Engineer: The target is a flagellar operon protein from Bacteriovoracales.

Target sequence: MERVTHQLTISKHAKKRLLERQIHFSENDYSRLNEAAHKLKLKGVKESLVITDDAAFILDIDRYCLITAVNKDELSDNIFTKIDATMIL

Starting binder: SPRREFVLRILAAALKNGLRRLAVNVIMAYARVSGRRGLEEMRRRLERDPEYGAEAKRIFEQAIRELANQ

Predicted complex (target, then binder):
Amino acid sequence: MERVTHQLTISKHAKKRLLERQIHFSENDYSRLNEAAHKLKLKGVKESLVITDDAAFILDIDRYCLITAVNKDELSDNIFTKIDATMIL
Amino acid sequence: SPRREFVLRILAAALKNGLRRLAVNVIMAYARVSGRRGLEEMRRRLERDPEYGAEAKRIFEQAIRELANQ
Repeated sequence: MERVTHQLTISKHAKKRLLERQIHFSENDYSRLNEAAHKLKLKGVKESLVITDDAAFILDIDRYCLITAVNKDELSDNIFTKIDATMIL
Repeated sequence: SPRREFVLRILAAALKNGLRRLAVNVIMAYARVSGRRGLEEMRRRLERDPEYGAEAKRIFEQAIRELANQ
């Protein structure tokens, strides 16, 4: 039996930020974010902040897209203006 | 802990920029993983800031009220 789901896409911007900020992004991290996106979609969330031990991720839940990633040194106010949910993993 | 320090920095940024709904949501999410003792320690650390400490106190009170109503 095979589960058919949307898969979280990683935007070009997010890929750039992961590299620039040296944020480790393993298959386990991807899987955790993908599962979080599924749960948030069921709750009707549009855009979410997901916080892990060493990074924060902004997800567009409607589009199933990782928009950006930040570490503790790159927090700015304009990345948070549309967030309607937060999850800490 | 590294996660607590990171959450503190995110919460501080939200408070500094007037993002009150985000701040409440972050606090509520943190309560789920840390328990009330961890949340109270975080509250005390943020309230020490001379610029946004009073707002932190109000936001924590709001978050606690919303948690009690779930």

Analyst: All structures and outcomes here come from computational predictions of the binding interface, not from measurements.

Engineer: The first step is R9K, in the binder's first helix. Arg9 rests against target Lys72 and forms a salt bridge with Asp73. What happens?

Analyst: Predicted binding is essentially unchanged, so the parent sequence, the best design so far, stays. Lysine only grazes target Lys72, Asp73 and Leu75. Losing the salt bridge at no clear cost suggests that it contributes little.

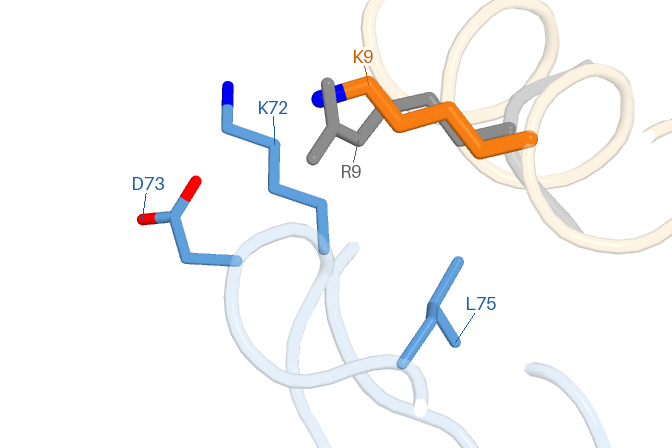
R9K beside target Lys72, Asp73 and Leu75, with the old side chain gray, the new one orange and target residues blue. Only one of the repeated predictions is pictured each time, with dashes for its possible hydrogen bonds; a bond that most other predictions lack is treated as absent in the text.

Engineer: What about R9P, L19F and L22P together? Besides Arg9, these replace loop residue Leu19, which touches target Phe80, and second-helix Leu22, which meets target Phe80 and Ile83.

Analyst: Computed binding goes down, and the changes are dropped. The binder shifts, Pro9 just reaches target Leu75, and positions 19 and 22 lose steady contact. Prolines may distort both helices, though no single change can be blamed.

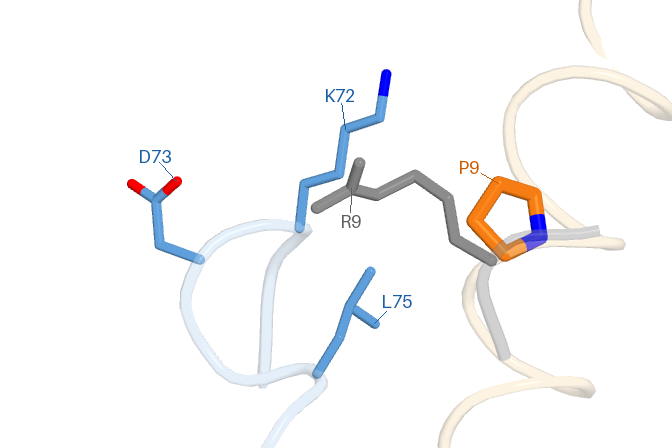
R9P near target Lys72, Asp73 and Leu75.

Engineer: In the second helix, Asn25 lightly brushes target Asp84, Ala85 and Thr86. What does N25Y do?

Analyst: Predicted affinity is about the same, so Asn25 stays. Tyrosine lies against target Asp84 and Ala85, but covering this partly polar patch apparently adds little.

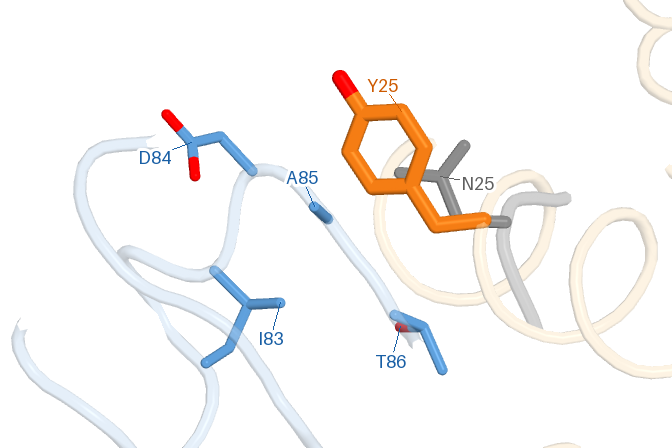
N25Y with target Ile83, Asp84, Ala85 and Thr86.

Engineer: And L22V, shortening the leucine that meets target Phe80 and Ile83?

Analyst: Computed binding holds level, and the parent sequence keeps leucine. Valine still reaches target Phe80 but not Ile83, so the latter contact seems dispensable.

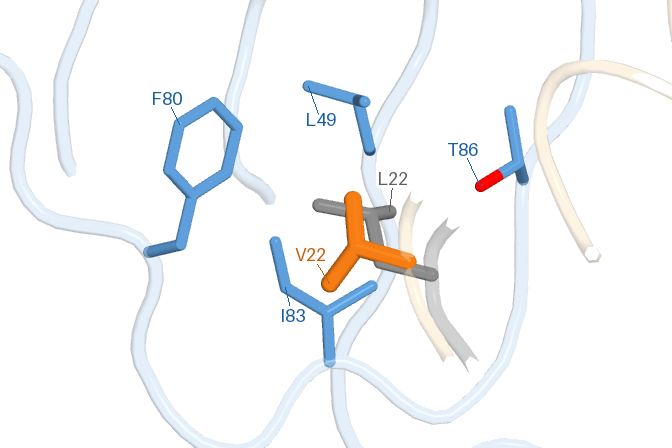
L22V among target Leu49, Phe80, Ile83 and Thr86.

Engineer: Ile10, in the first helix, sits against target Ile51 and Leu75. How does I10N fare?

Analyst: Predicted affinity is far lower, and the change is rejected. The binder cannot be placed reliably on the target. A polar amide is probably a poor partner for these hydrophobic side chains, since it would give up water without gaining hydrogen bonds.

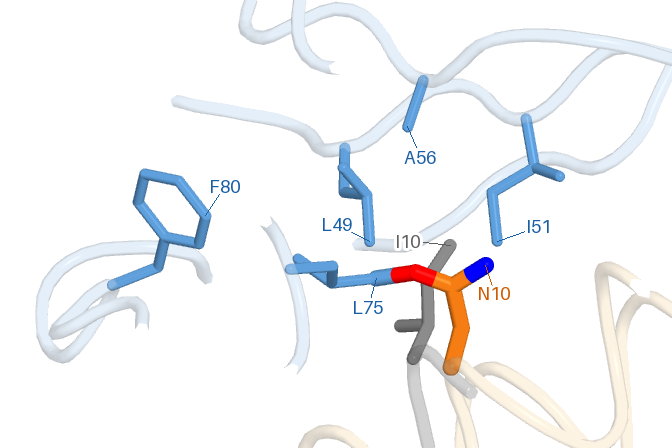
I10N with target Leu49, Ile51, Ala56, Leu75 and Phe80.

Engineer: Next is A29H, in the second helix, where alanine contacts target Thr86 and Ile88.

Analyst: This variant is predicted to bind much more weakly, so Ala29 remains. There is no dependable arrangement to read contacts from. The helix likely lies too close to the target strand to admit a ring.

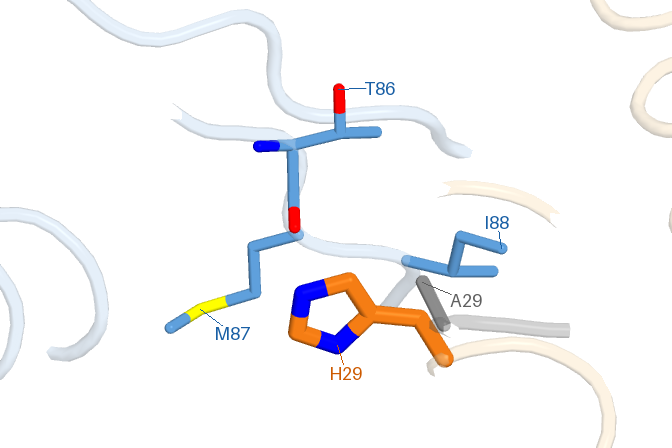
A29H beside target Thr86, Met87 and Ile88.

Engineer: One turn earlier, binder Val26 only skims those same two target residues. What comes of V26F?

Analyst: Computed binding goes down sharply, and valine stays. No convincing complex emerges. Light contact need not mean spare room, and phenylalanine may push the helix off the target.

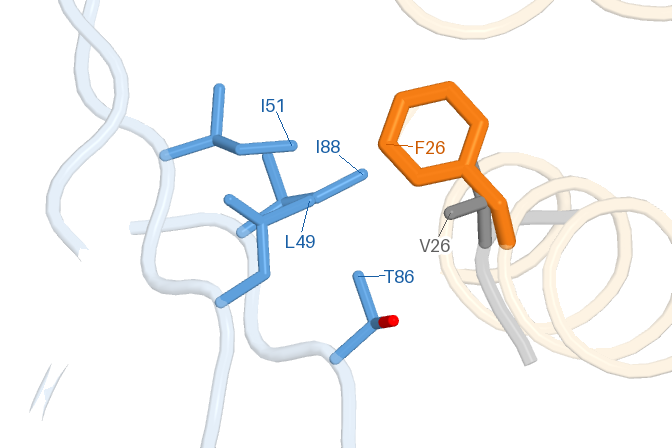
V26F with target Leu49, Ile51, Thr86 and Ile88.

Engineer: How about V26N, at that same position near target Thr86 and Ile88?

Analyst: Predicted binding is greatly reduced, so this is discarded too. Asparagine does hydrogen-bond to target Thr86, and binder Ile10 gains target Leu49, but these may not repay the cost of burying an amide. Both changes at position 26 point to a need for something compact and nonpolar.

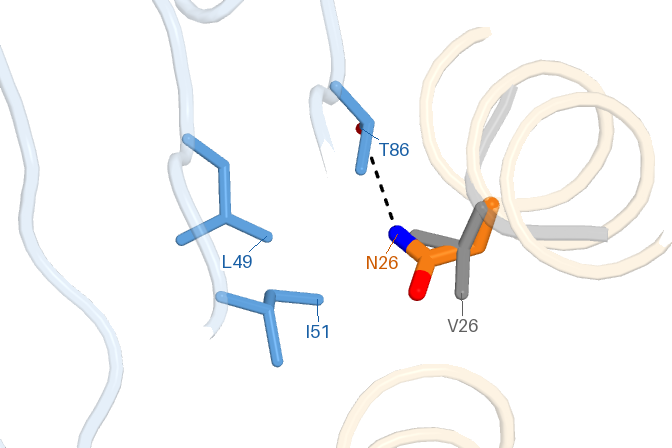
V26N near target Leu49, Ile51 and Thr86.

Engineer: Now L22F, N25F and V33W, all in the second helix. Leu22 touches target Phe80 and Ile83, Asn25 grazes target Asp84 through Thr86, and Val33 meets target Ile88.

Analyst: The combination is expected to reduce affinity and is not kept. Phe22 adds target Leu49, Phe25 leans on target Asp84, and Trp33 retains target Ile88. These contacts do not explain the decline.

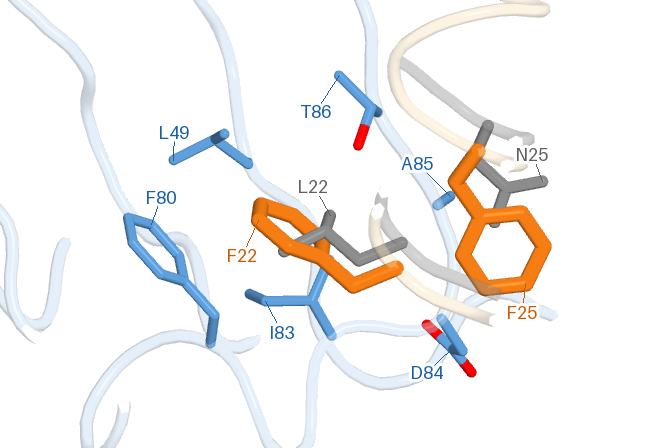
L22F and N25F with target Leu49, Phe80 and Ile83 through Thr86.

Engineer: Back in the first helix, Ala13 makes faint contact with target Leu75. What does A13V give?

Analyst: Computed binding goes up, and A13V enters the parent sequence. Valine reaches target Ser76, Asp77 and Phe80, while binder Leu19 lets go of Phe80. The extra methyl groups probably fill space beside the target's loop and aromatic ring.

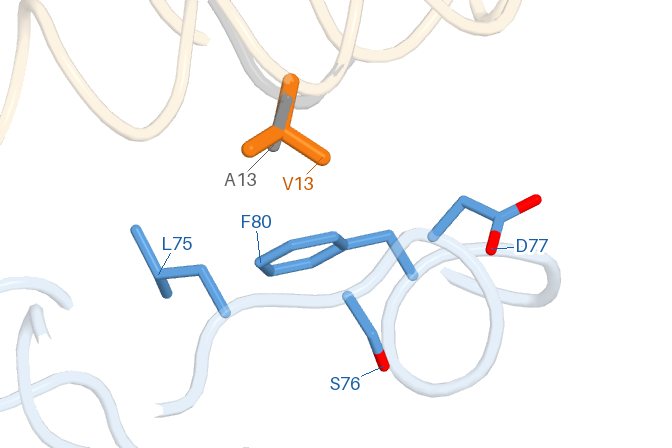
A13V among target Leu75, Ser76, Asp77 and Phe80.

Engineer: On that background come R3K, L22E and A29I. First-helix Arg3 contacts target Asp53 and Ile88 and hydrogen-bonds to the backbone of target Leu89. Leu22 now touches target Phe80, and Ala29 target Thr86, Met87 and Ile88.

Analyst: Predicted affinity is much lower, and none is retained. The binder's placement becomes uncertain. Crowding at position 29 would fit the histidine result, but a charge beside target Phe80 or the loss of binder Arg3 could contribute.

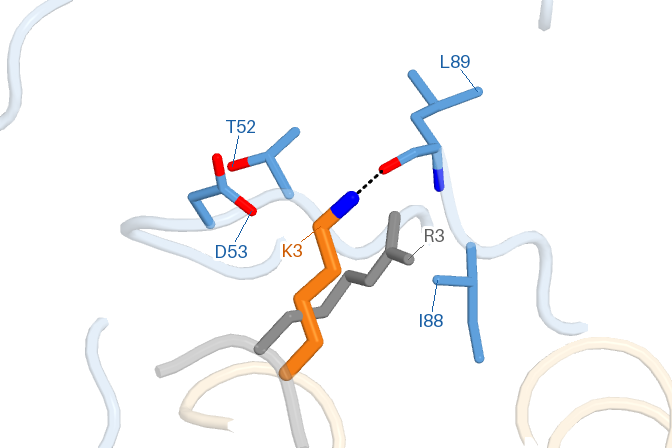
R3K with target Thr52, Asp53, Ile88 and Leu89.

Engineer: Gly38, in the binder's third helix, has no consistent contact with the target. Does G38P matter?

Analyst: Predicted binding is effectively unchanged, and glycine stays. Proline also remains off the interface, which may be why it is tolerated.

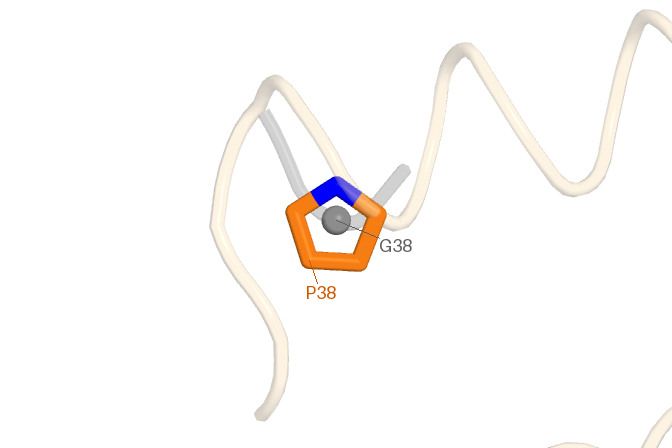
G38P, with no target residue close enough to be drawn.

Engineer: What about V33T, where the binder's valine rests on target Ile88?

Analyst: It is predicted to bind more weakly, so Val33 stays. Threonine keeps that contact, and binder Arg3 even gains a salt bridge to target Asp53. Since the two side chains have similar shapes, the likely cost is a hydroxyl replacing a methyl beside a hydrophobic partner.

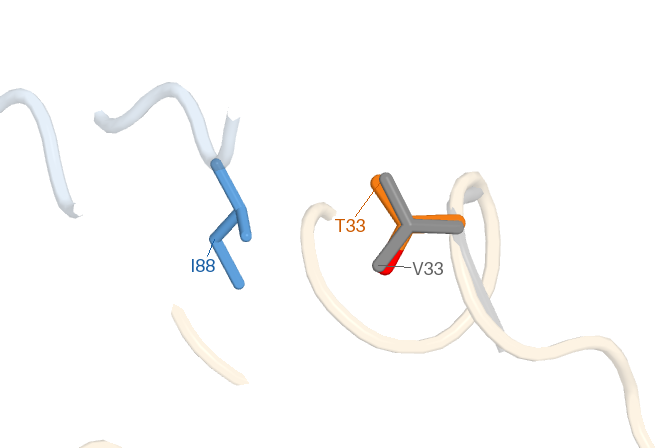
V33T beside target Ile88.

Engineer: Take F6Y, N25E and A29R. First-helix Phe6 lies among target Ile51, Asp54, Ala55, Ala56, Asn71, Lys72 and Leu75. Binder Asn25 skims target Asp84 through Thr86, and Ala29 meets target Thr86 through Ile88.

Analyst: Computed binding goes down steeply, and the parent sequence stands. No trustworthy binding position is found. Every variant enlarging Ala29 has had this result, making arginine a suspect, although this step cannot separate it from the added hydroxyl or acid.

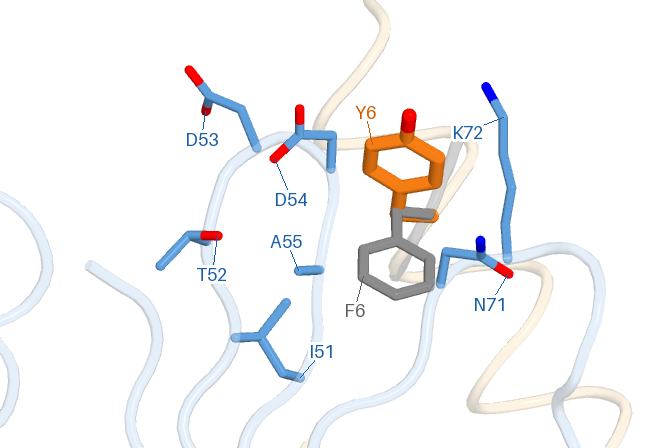
F6Y laid onto the parent's pose, with target Ile51 through Ala55, Asn71 and Lys72.

Engineer: And L19R, M28K and G38A? In the binder's loop, Leu19 now touches target Asp77, while second-helix Met28 and third-helix Gly38 have no lasting target contact.

Analyst: Predicted affinity hardly moves, so these are left out. Arg19 forms a salt bridge with target Asp77 and touches Thr81, and the other two stay clear of the target. Competition from water may limit what the charge pair is worth.

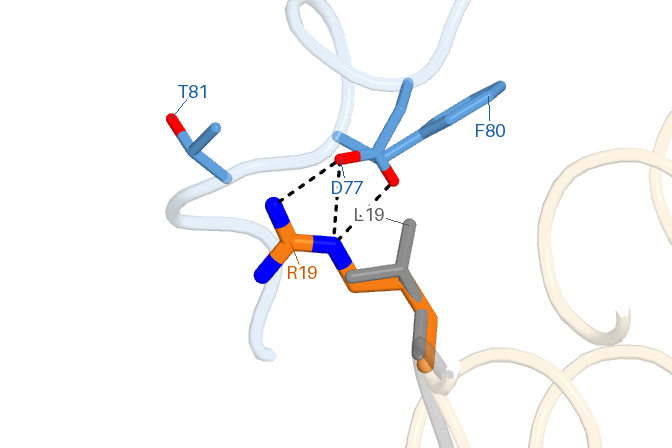
L19R near target Asp77, Phe80 and Thr81.

Engineer: What does F6L do alone? It replaces the ring lying between target Ile51 and Asp54 through Ala56, and target Asn71, Lys72 and Leu75.

Analyst: Predicted binding is improved, and F6L joins A13V in the parent sequence. Leucine gives up target Asn71 and Leu75 but keeps the rest. Binder Arg3 gains contact with target Thr52 and a backbone-to-backbone hydrogen bond with Asp53, while binder Ile10 reaches target Leu49. The smaller side chain may let the helix settle more snugly.

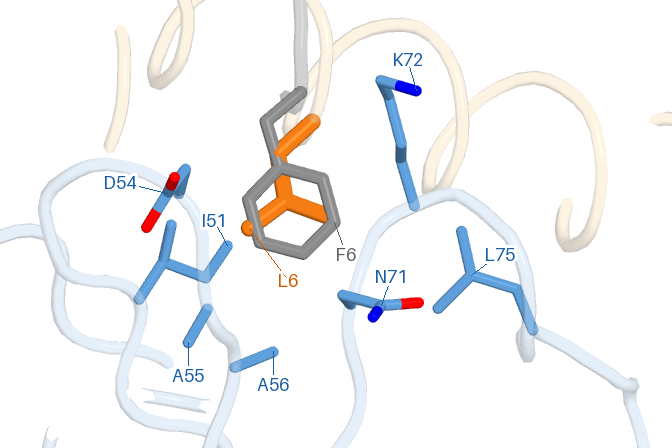
F6L among target Ile51, Asp54 through Ala56, Asn71, Lys72 and Leu75.

Engineer: Consider R3M, R9A and L22Q. Arg3 touches target Thr52, Asp53 and Ile88, bonding to the backbones of target Asp53 and Leu89. Arg9 bonds to the backbone of target Lys72 but sits near its positive charge. Leu22 rests on target Phe80.

Analyst: Together they are expected to enhance affinity, and all are kept. Met3 preserves the backbone bond to target Asp53 and the contact with Ile88. Ala9 touches target Lys72 without a like charge, and Gln22 hydrogen-bonds to the backbone of target Phe80 and Thr81.

Elsewhere, binder Lys16 gains a salt bridge to target Asp77, and Leu19 meets target Phe80 and Thr81. Binder Leu6 loses target Ile51, and Val13 loses target Ser76 and Asp77. Less repulsion and new hydrogen bonds are plausible reasons for the gain, but the credit belongs to the set.

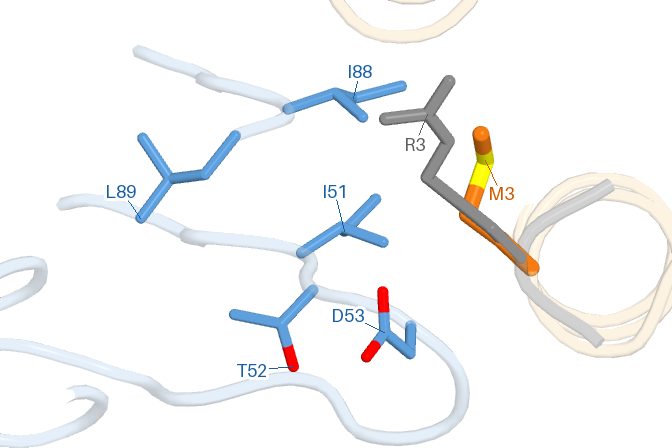
R3M with target Ile51, Thr52, Asp53, Ile88 and Leu89.

Engineer: Which design is best overall?

Analyst: The one carrying R3M, F6L, R9A, A13V and L22Q. It is predicted to bind far more tightly than the starting binder, with a confidently modelled interface.

Final sequence: SPMRELVLAILAVALKNGLRRQAVNVIMAYARVSGRRGLEEMRRRLERDPEYGAEAKRIFEQAIRELANQ

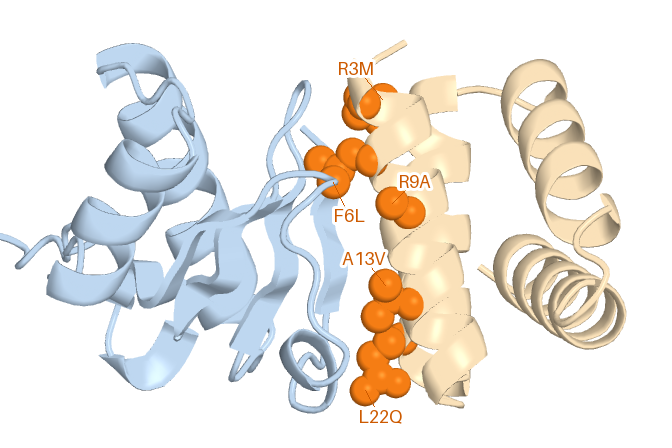
The final complex, with the target pale blue, the binder pale orange and side chains that differ from the start as orange spheres.

Engineer: So what does this target want from a binder?

Analyst: The predictions favor two helices presenting modestly sized nonpolar side chains. On the first, Leu6 fits against target Asp54, Ala55 and Lys72, while Ile10 and Val13 together cover target Leu49, Ile51, Leu75 and Phe80. On the second, Val26, Ala29, Tyr30 and Val33 line the target strand at Thr86 and Ile88, with position 29 best kept tiny.

Around that core, the favored design has a backbone bond from position 3 to target Asp53, a small neutral residue at 9 beside target Lys72, and glutamine at 22 bonding to the target backbone. Binder Lys16 and Asn17 offer polar partners to target Asp77.

The predictions argue against polar replacements at binder positions 10, 26 and 33, bulk at 26 and 29, and probably proline in the contacting helices. Extra aromatic contact or another salt bridge does not by itself ensure higher predicted affinity.